# Fitting a minibinder to an NgoFVII nuclease domain

A cysteine sits in a helix on the face of this target, with lysines close by and an arginine on a neighboring strand. The site runs from this basic corner across a patch of methionine, valine and leucine to a stretch bearing acidic side chains. The target is a bacterial protein containing a type II restriction endonuclease NgoFVII N-terminal domain, and the binder is an 89-residue miniprotein that approaches it with strands and loops.

Target sequence: MKLMLSQDSDGELSGLYKRVFQNAIELFIVTAFLTEWDDSLKLNSDCRSFRIIIGKDFGITKKGACEKVMGWLPSKRKCQFMAADRIDGFHPKAVFWKENTGRSFAIIGSSNLTRAAFETNYEAIVYCPLSAADYAIAKQWVKKIEAQSLVVSEDWLNKY

Starting binder: GDNEKSLMLVKIYEDEKDPRLVSIKINFKNEIYQARFKKLEEARKILEELKKLLEEKGAEVYQENDVLFSVVRGGDKALKELKKIIGVN

Structure prediction before any mutation:
Amino acid sequence: MKLMLSQDSDGELSGLYKRVFQNAIELFIVTAFLTEWDDSLKLNSDCRSFRIIIGKDFGITKKGACEKVMGWLPSKRKCQFMAADRIDGFHPKAVFWKENTGRSFAIIGSSNLTRAAFETNYEAIVYCPLSAADYAIAKQWVKKIEAQSLVVSEDWLNKY
Amino acid sequence: GDNEKSLMLVKIYEDEKDPRLVSIKINFKNEIYQARFKKLEEARKILEELKKLLEEKGAEVYQENDVLFSVVRGGDKALKELKKIIGVN
Repeated sequence: MKLMLSQDSDGELSGLYKRVFQNAIELFIVTAFLTEWDDSLKLNSDCRSFRIIIGKDFGITKKGACEKVMGWLPSKRKCQFMAADRIDGFHPKAVFWKENTGRSFAIIGSSNLTRAAFETNYEAIVYCPLSAADYAIAKQWVKKIEAQSLVVSEDWLNKY
Repeated sequence: GDNEKSLMLVKIYEDEKDPRLVSIKINFKNEIYQARFKKLEEARKILEELKKLLEEKGAEVYQENDVLFSVVRGGDKALKELKKIIGVN
């Protein structure tokens, strides 16, 4: 388990997210709010399961960030970006992933992938390996969220 | 374009209230259309029918287990046919 604390952007947390995207063969992101997106991230071409599920509460999620994710995704993945539109009180901040070695990991706490989050905000996260059993629990939890979520489409965004 | 592309997500989930049941959910625009089934195998046969229908209409369909990710032209018309197959009005 590694505790990571950020007041300023020094690249450590950004570097962690970059490595997560580059190495994941399964990657699940659940976040209460999406305010920015780093479109320089490159998702592993071998990633066989990918989901981003965001919240809509309080109007904090920004349309511009959603548009960046939509433009960043290839056609085959555009339905893998979703909003927990039908869930009241959706406040998770978690990233779960598996690497080709079979090892699984979590980042819990801040799930923002934003420059502002690292430069100006106090952020705290835990980065840790997961057992196979805990990873399976995490995946099932994400699947239950997904079942109640809508695809972030132009139609969804126009009504948001 | 003359034909607008739409995103359509079709998936099988365990029922949130009764884990012995499964649902086929069609996520299209701002709606979720669903039908419930007693057996996973029955739902999977229906999902295969939905996949074939989408492919016959020229949709790009990418499958991950019991989930169909699709990009479809004429999605409103396709939706009506999918709803008939799963038994939704």

The structures and binding changes described here are a computational model's predictions, not experimental observations. Each step makes one swap in the current lead, the best design so far, and is judged against it.

## 1. Leu7 to Trp

The binder's Leu7 lies in a loop, nestled among target residues Lys78, Cys79, Val151 and Ser153. Tryptophan here is strongly disfavored by the calculation. The variant cannot be placed reliably on the target, so its contacts are unknown. The likely trouble is size: a niche that accommodates leucine may have no room for a rigid double ring.

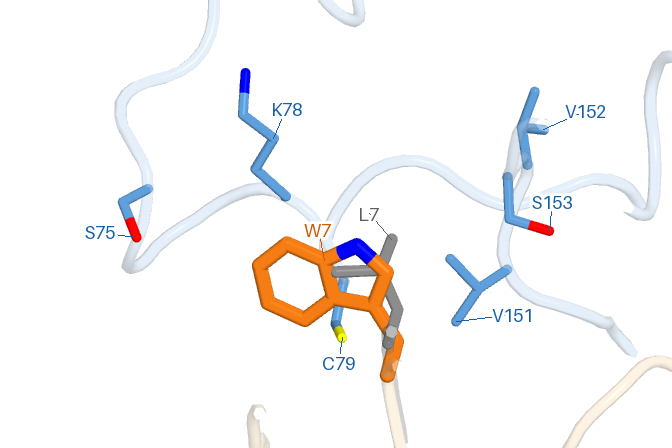
Binder Leu7 (gray) to Trp (orange), with target residues in blue, including Lys78, Cys79, Val151 and Ser153. Only one of the repeated predictions is pictured each time, with dashes for its possible hydrogen bonds; some don't hold up in repeat predictions, and the text doesn't count them.

## 2. Glu64 to Ile

On the binder's fourth strand, Glu64 forms a salt bridge with the target's Arg51 and both touches and hydrogen-bonds to Ser49. With isoleucine, predicted affinity falls sharply, and no trustworthy binding arrangement emerges. A hydrocarbon side chain can neither pair with arginine nor make a hydrogen bond, so the swap probably removes a polar anchor.

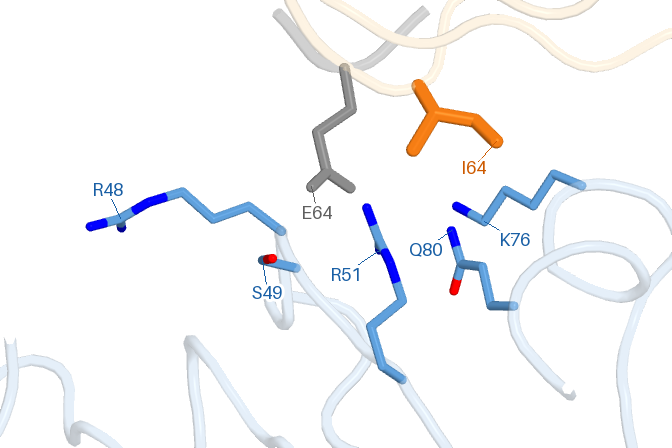
Binder Glu64 to Ile, overlaid on the earlier design's pose, near target Ser49 and Arg51.

## 3. Tyr62 to Met

Tyr62, on the same binder strand, rests against the target's Lys76. The modelled interaction gets weaker with methionine. Met62 still reaches Lys76, but elsewhere binder Tyr13 stops packing against Glu146, and the backbone of binder Asn30 loses its hydrogen bond to Arg86. A flat ring may support the long lysine side chain better than a flexible one does, steadying the whole binder.

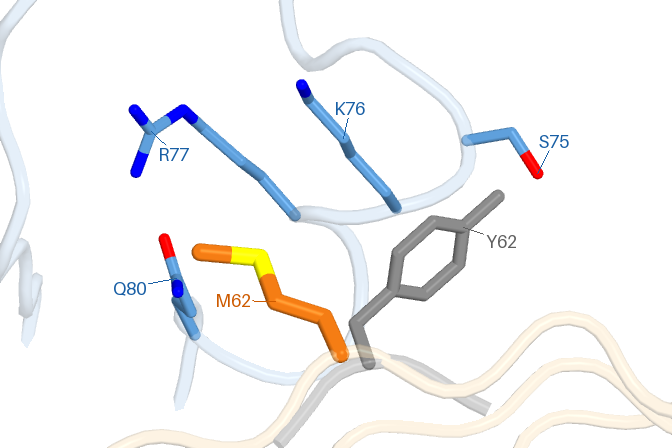
Binder Tyr62 to Met, beside target Ser75, Lys76 and Gln80.

## 4. Phe69 to Met

From the binder's fifth strand, Phe69 lies against the target's Arg51, Cys79 and Gln80. Methionine in its place is predicted to be severely damaging. The model finds no dependable fit for the complex, which leaves no contacts to explain the result. Being hydrophobic is evidently not enough at this position.

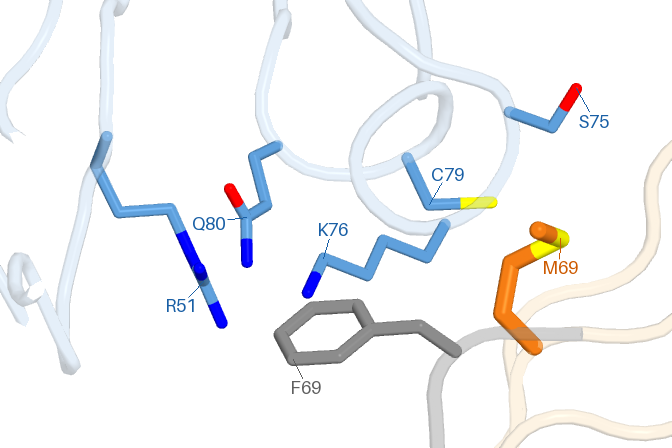
Binder Phe69 to Met, with target Arg51, Cys79 and Gln80.

## 5. Phe69 to Leu

The starting design is still the current lead, so this swap replaces the same ring against the target's Arg51, Cys79 and Gln80. Leucine is expected to enhance affinity greatly, and it is carried forward.

Leu69 itself makes no persistent contact with the target, and the gains appear elsewhere. Binder Ser6 hydrogen-bonds to Asp155, Glu14 hydrogen-bonds to Gln140, and Asn27 settles against Val151. Meanwhile binder Leu7 leaves Cys79, and Glu64 gives up Ser49 while keeping Arg51. My reading is that the binder reseats slightly. Simply removing the ring cannot be the explanation, since methionine does that too; leucine's compact, branched shape may be what allows the adjustment.

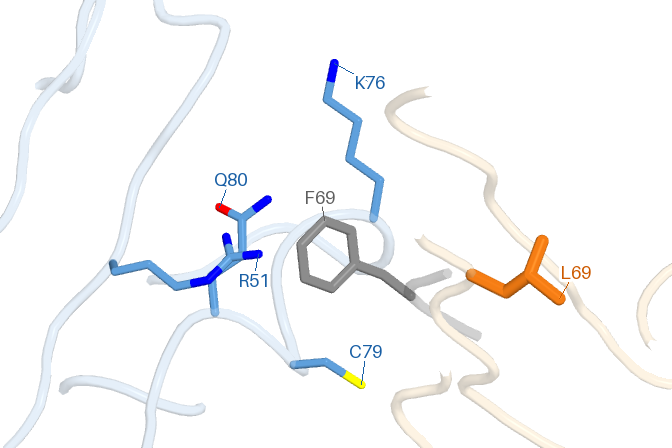
Binder Phe69 to Leu, with target Arg51, Lys76, Cys79 and Gln80.

## 6. Leu68 to Gly

Next door, the binder's Leu68 only grazes the target's Arg51. Glycine is favored by the calculation, and the current lead now carries both Gly68 and Leu69. Gly68 has no lasting contact with the target, so the contacts do not account for the gain. Removing the side chain might give Arg51 room or let the strand relax, but that is conjecture.

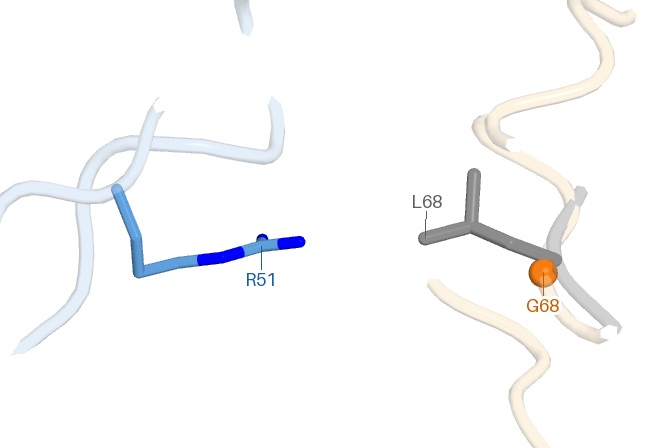
Binder Leu68 to Gly, near target Arg51.

## 7. Lys11 to Asp

In the current lead, Lys11 on the binder's first strand lies against the target's Glu146 and forms a salt bridge with it, although the like charge of Arg51 is also close. Reversing the charge makes the modelled interaction much weaker.

Asp11 trades partners, pairing with Arg51 while facing the negative charge of Glu146. Binder Tyr13 picks up Lys143 and Asn30 leans on Asp155, but the binder loses Asn27's hydrogen bond to the Val151 backbone and two salt bridges, from Lys29 to Asp155 and from Glu31 to Arg86. Glu146 appears to be the more useful partner for this position, and pairing with Arg51 may pull the binder out of register.

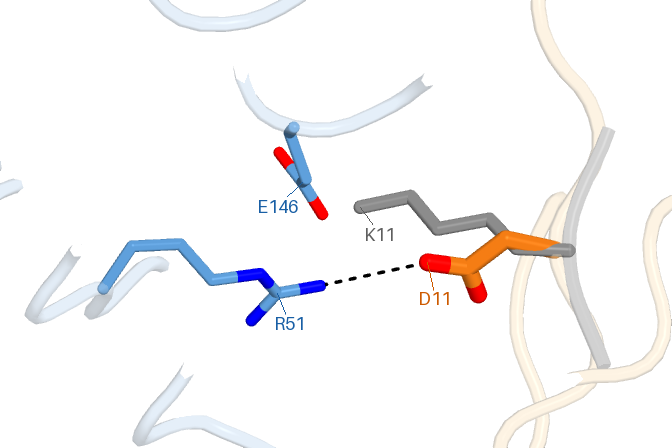
Binder Lys11 to Asp, with target Arg51 and Glu146.

## 8. Leu9 to Phe

Leu9, also on the binder's first strand, covers the target's Cys79, Met82 and Val151. Phenylalanine is predicted to be tolerated, with no clear gain, and the current lead keeps leucine. The ring holds on to Cys79 and exchanges Met82 and Val151 for Arg51. It seems to bury a different piece of surface to much the same effect.

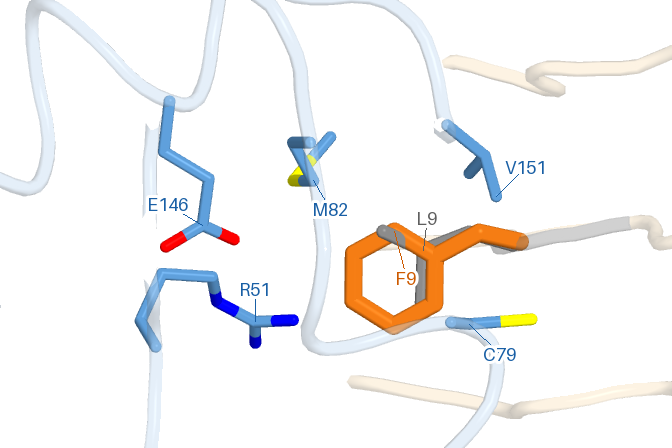
Binder Leu9 to Phe, among target Arg51, Cys79, Met82 and Val151.

## 9. Tyr13 to Asp

The binder's Tyr13 hydrogen-bonds to the target's Glu146 and lies across both that residue and Ala147. Aspartate is expected to reduce affinity drastically. Asp13 keeps no regular contact with the target, and binder Lys29 loses its salt bridge to Asp155. The swap removes a broad ring and a hydrogen-bond donor while bringing negative charge toward a glutamate, and any of these could contribute.

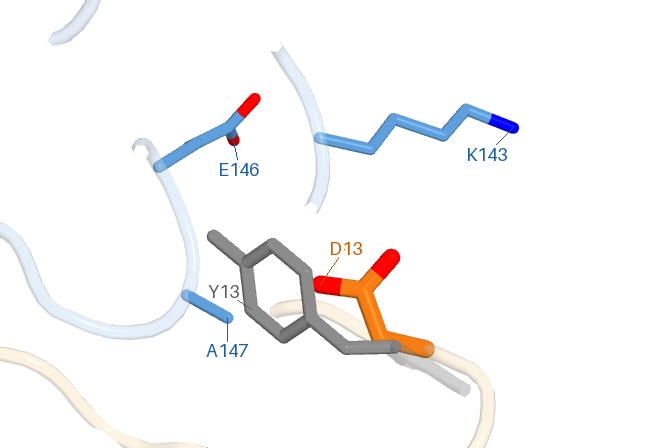
Binder Tyr13 to Asp, near target Lys143, Glu146 and Ala147.

## 10. Glu64 to Arg

In the current lead, the binder's Glu64 has the salt bridge to the target's Arg51 as its remaining contact. Predicted affinity falls steeply with arginine, and the binder's placement becomes uncertain. Two arginines would tend to repel, but uncharged isoleucine also fares very poorly here. The simplest inference covering both is that the acidic partner for Arg51 matters.

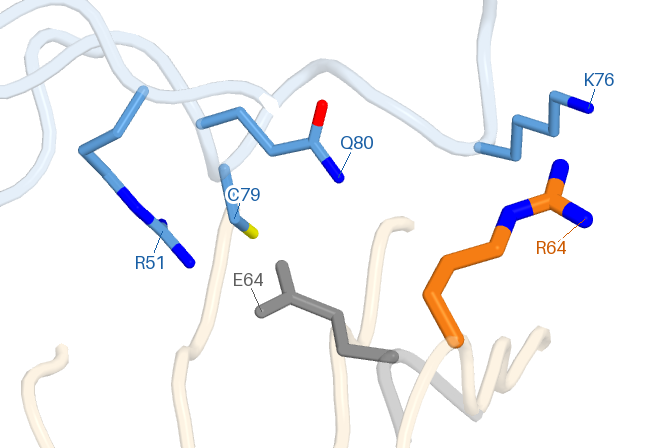
Binder Glu64 to Arg, overlaid on the earlier design's pose, with target Arg51, Lys76 and Gln80.

## 11. Ser70 to Ile

Ser70, on the binder's fifth strand, touches the target's Cys79. The calculation is essentially indifferent to isoleucine, so serine stays. Ile70 reaches Gln80 as well as Cys79, and binder Val72 gains contact with Ser75. Against that, binder Glu64 comes near the like-charged Glu146, Lys11 no longer packs against Glu146, and Lys29 loses its salt bridge to Asp155. The extra packing and the poorer charge arrangement may cancel.

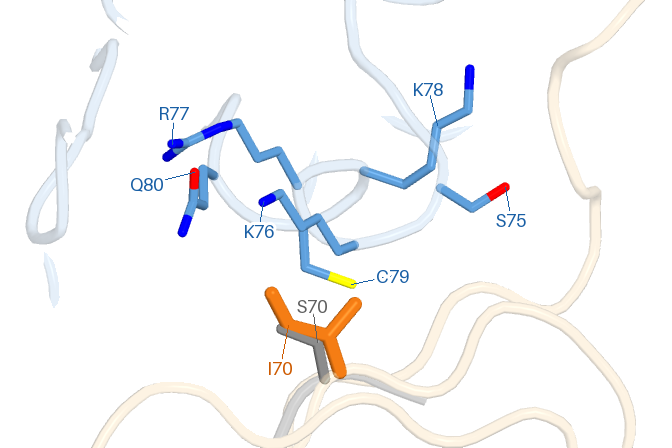
Binder Ser70 to Ile, beside target Ser75, Cys79 and Gln80.

## 12. Asn27 to Met

From the binder's second strand, Asn27 hydrogen-bonds to the target backbone at Ser149 and Val151 and sits against Leu150 and Val151. Methionine leaves predicted affinity about where it was and is not adopted.

Met27 turns to Met82 and Ala147 instead, and binder Leu7 regains Cys79. The binder also loses the links from Ser6 and Lys29 to Asp155 and from Glu31 to Arg86. Hydrophobic contact apparently makes up for the missing polar interactions.

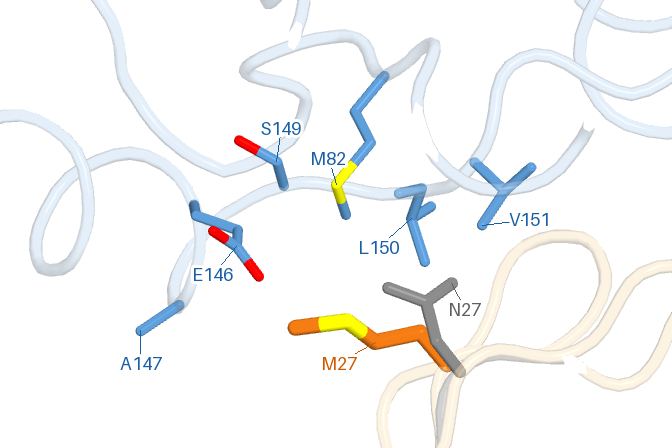
Binder Asn27 to Met, with target Met82, Ala147, Ser149, Leu150 and Val151.

## 13. Asn27 to Ile

This swap replaces the same binder asparagine, with its hold on the target from Ser149 to Val151. Isoleucine is predicted to be tolerated without advantage, and the current lead is unchanged.

Ile27 touches only Leu150, and binder Leu7 again picks up Cys79. Binder Lys29 loses its salt bridge, while Asn30 loses both its hydrogen bond to the Asp155 backbone and its contact with Trp156. Taken with methionine, this suggests that Asn27's hydrogen bonds are replaceable on this fairly nonpolar surface.

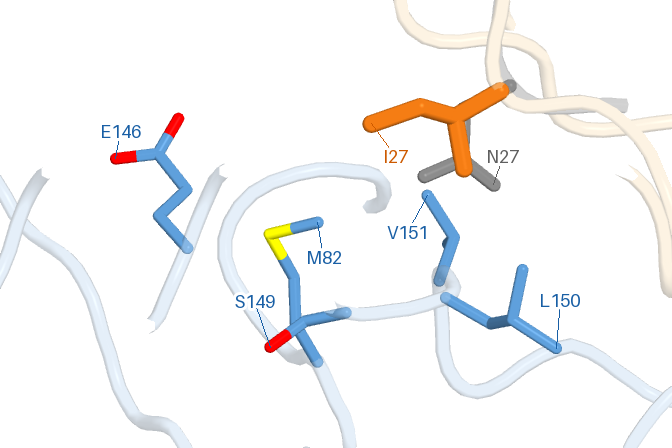
Binder Asn27 to Ile, with target Ser149, Leu150 and Val151.

## 14. Leu9 to Asn

The binder's Leu9 still spans the target's Cys79, Met82 and Val151. Asparagine is disfavored by the calculation. Asn9 retains only Cys79, and the salt bridge from binder Lys29 to Asp155 disappears. Phenylalanine also gives up Met82 and Val151 but finds other surface, so the likely problem is that a short, polar side chain buries too little.

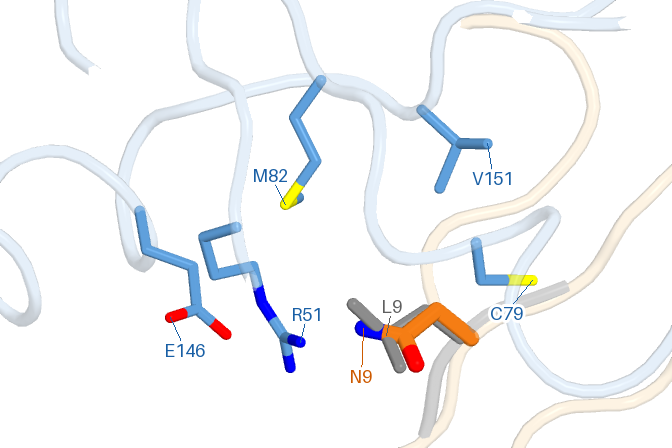
Binder Leu9 to Asn, among target Cys79, Met82 and Val151.

## 15. Lys29 to Leu

Lys29, in a binder loop, rests against the target's Asp155 and forms a salt bridge with it. With leucine the modelled interaction gets neither clearly stronger nor weaker, and lysine is retained. Leu29 keeps the contact without the charge pairing. That salt bridge is probably worth little, which fits its disappearance in several neutral swaps.

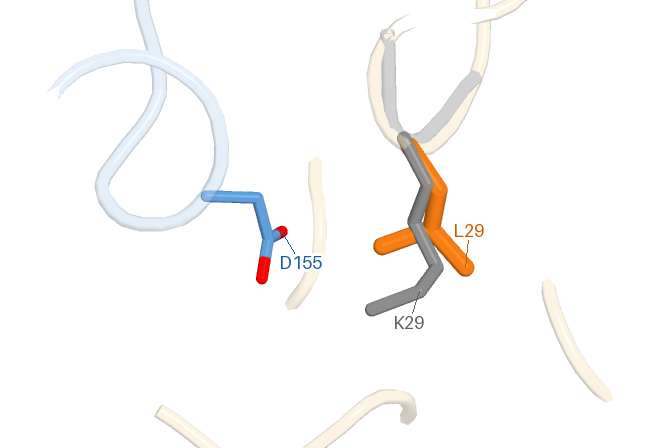
Binder Lys29 to Leu, beside target Asp155.

## What this target wants from a binder

The best design overall carries two swaps, Phe69 to Leu and Leu68 to Gly. Its predicted affinity is far above that of the start, and its interface is modelled with confidence.

Final binder: GDNEKSLMLVKIYEDEKDPRLVSIKINFKNEIYQARFKKLEEARKILEELKKLLEEKGAEVYQENDVGLSVVRGGDKALKELKKIIGVN

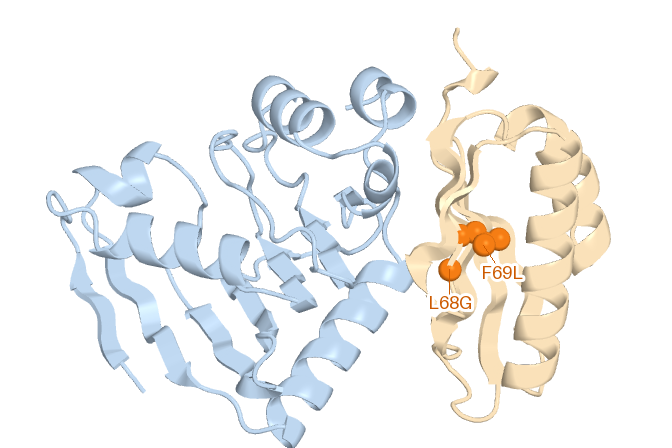
The final complex, with the target in pale blue, the binder in pale orange and the positions changed from the start as orange spheres.

The predictions favor a hydrophobic center with well-matched polar partners around it. Binder position 7 suits leucine against the target's Lys78, Val151 and Ser153, and position 9 needs a sizable nonpolar side chain, leucine or phenylalanine, over Cys79. The target's Glu146 is best met by binder Lys11 and Tyr13, its Arg51 by Glu64, and its Lys76 by the ring of Tyr62.

The calculation also prefers glycine at binder position 68 and leucine at 69, although neither holds the target directly. Positions 27, 29 and 70 accept the hydrophobic replacements tried, with no predicted gain. Binder Ser6, Lys25, Asn30, Glu31, Ile32 and Val72 make contacts too, but their importance is untested.

The changes to avoid, on these predictions, are tryptophan at binder position 7, a small polar residue at 9, aspartate at 11 or 13, methionine at 62 or 69, and loss of the acid at 64.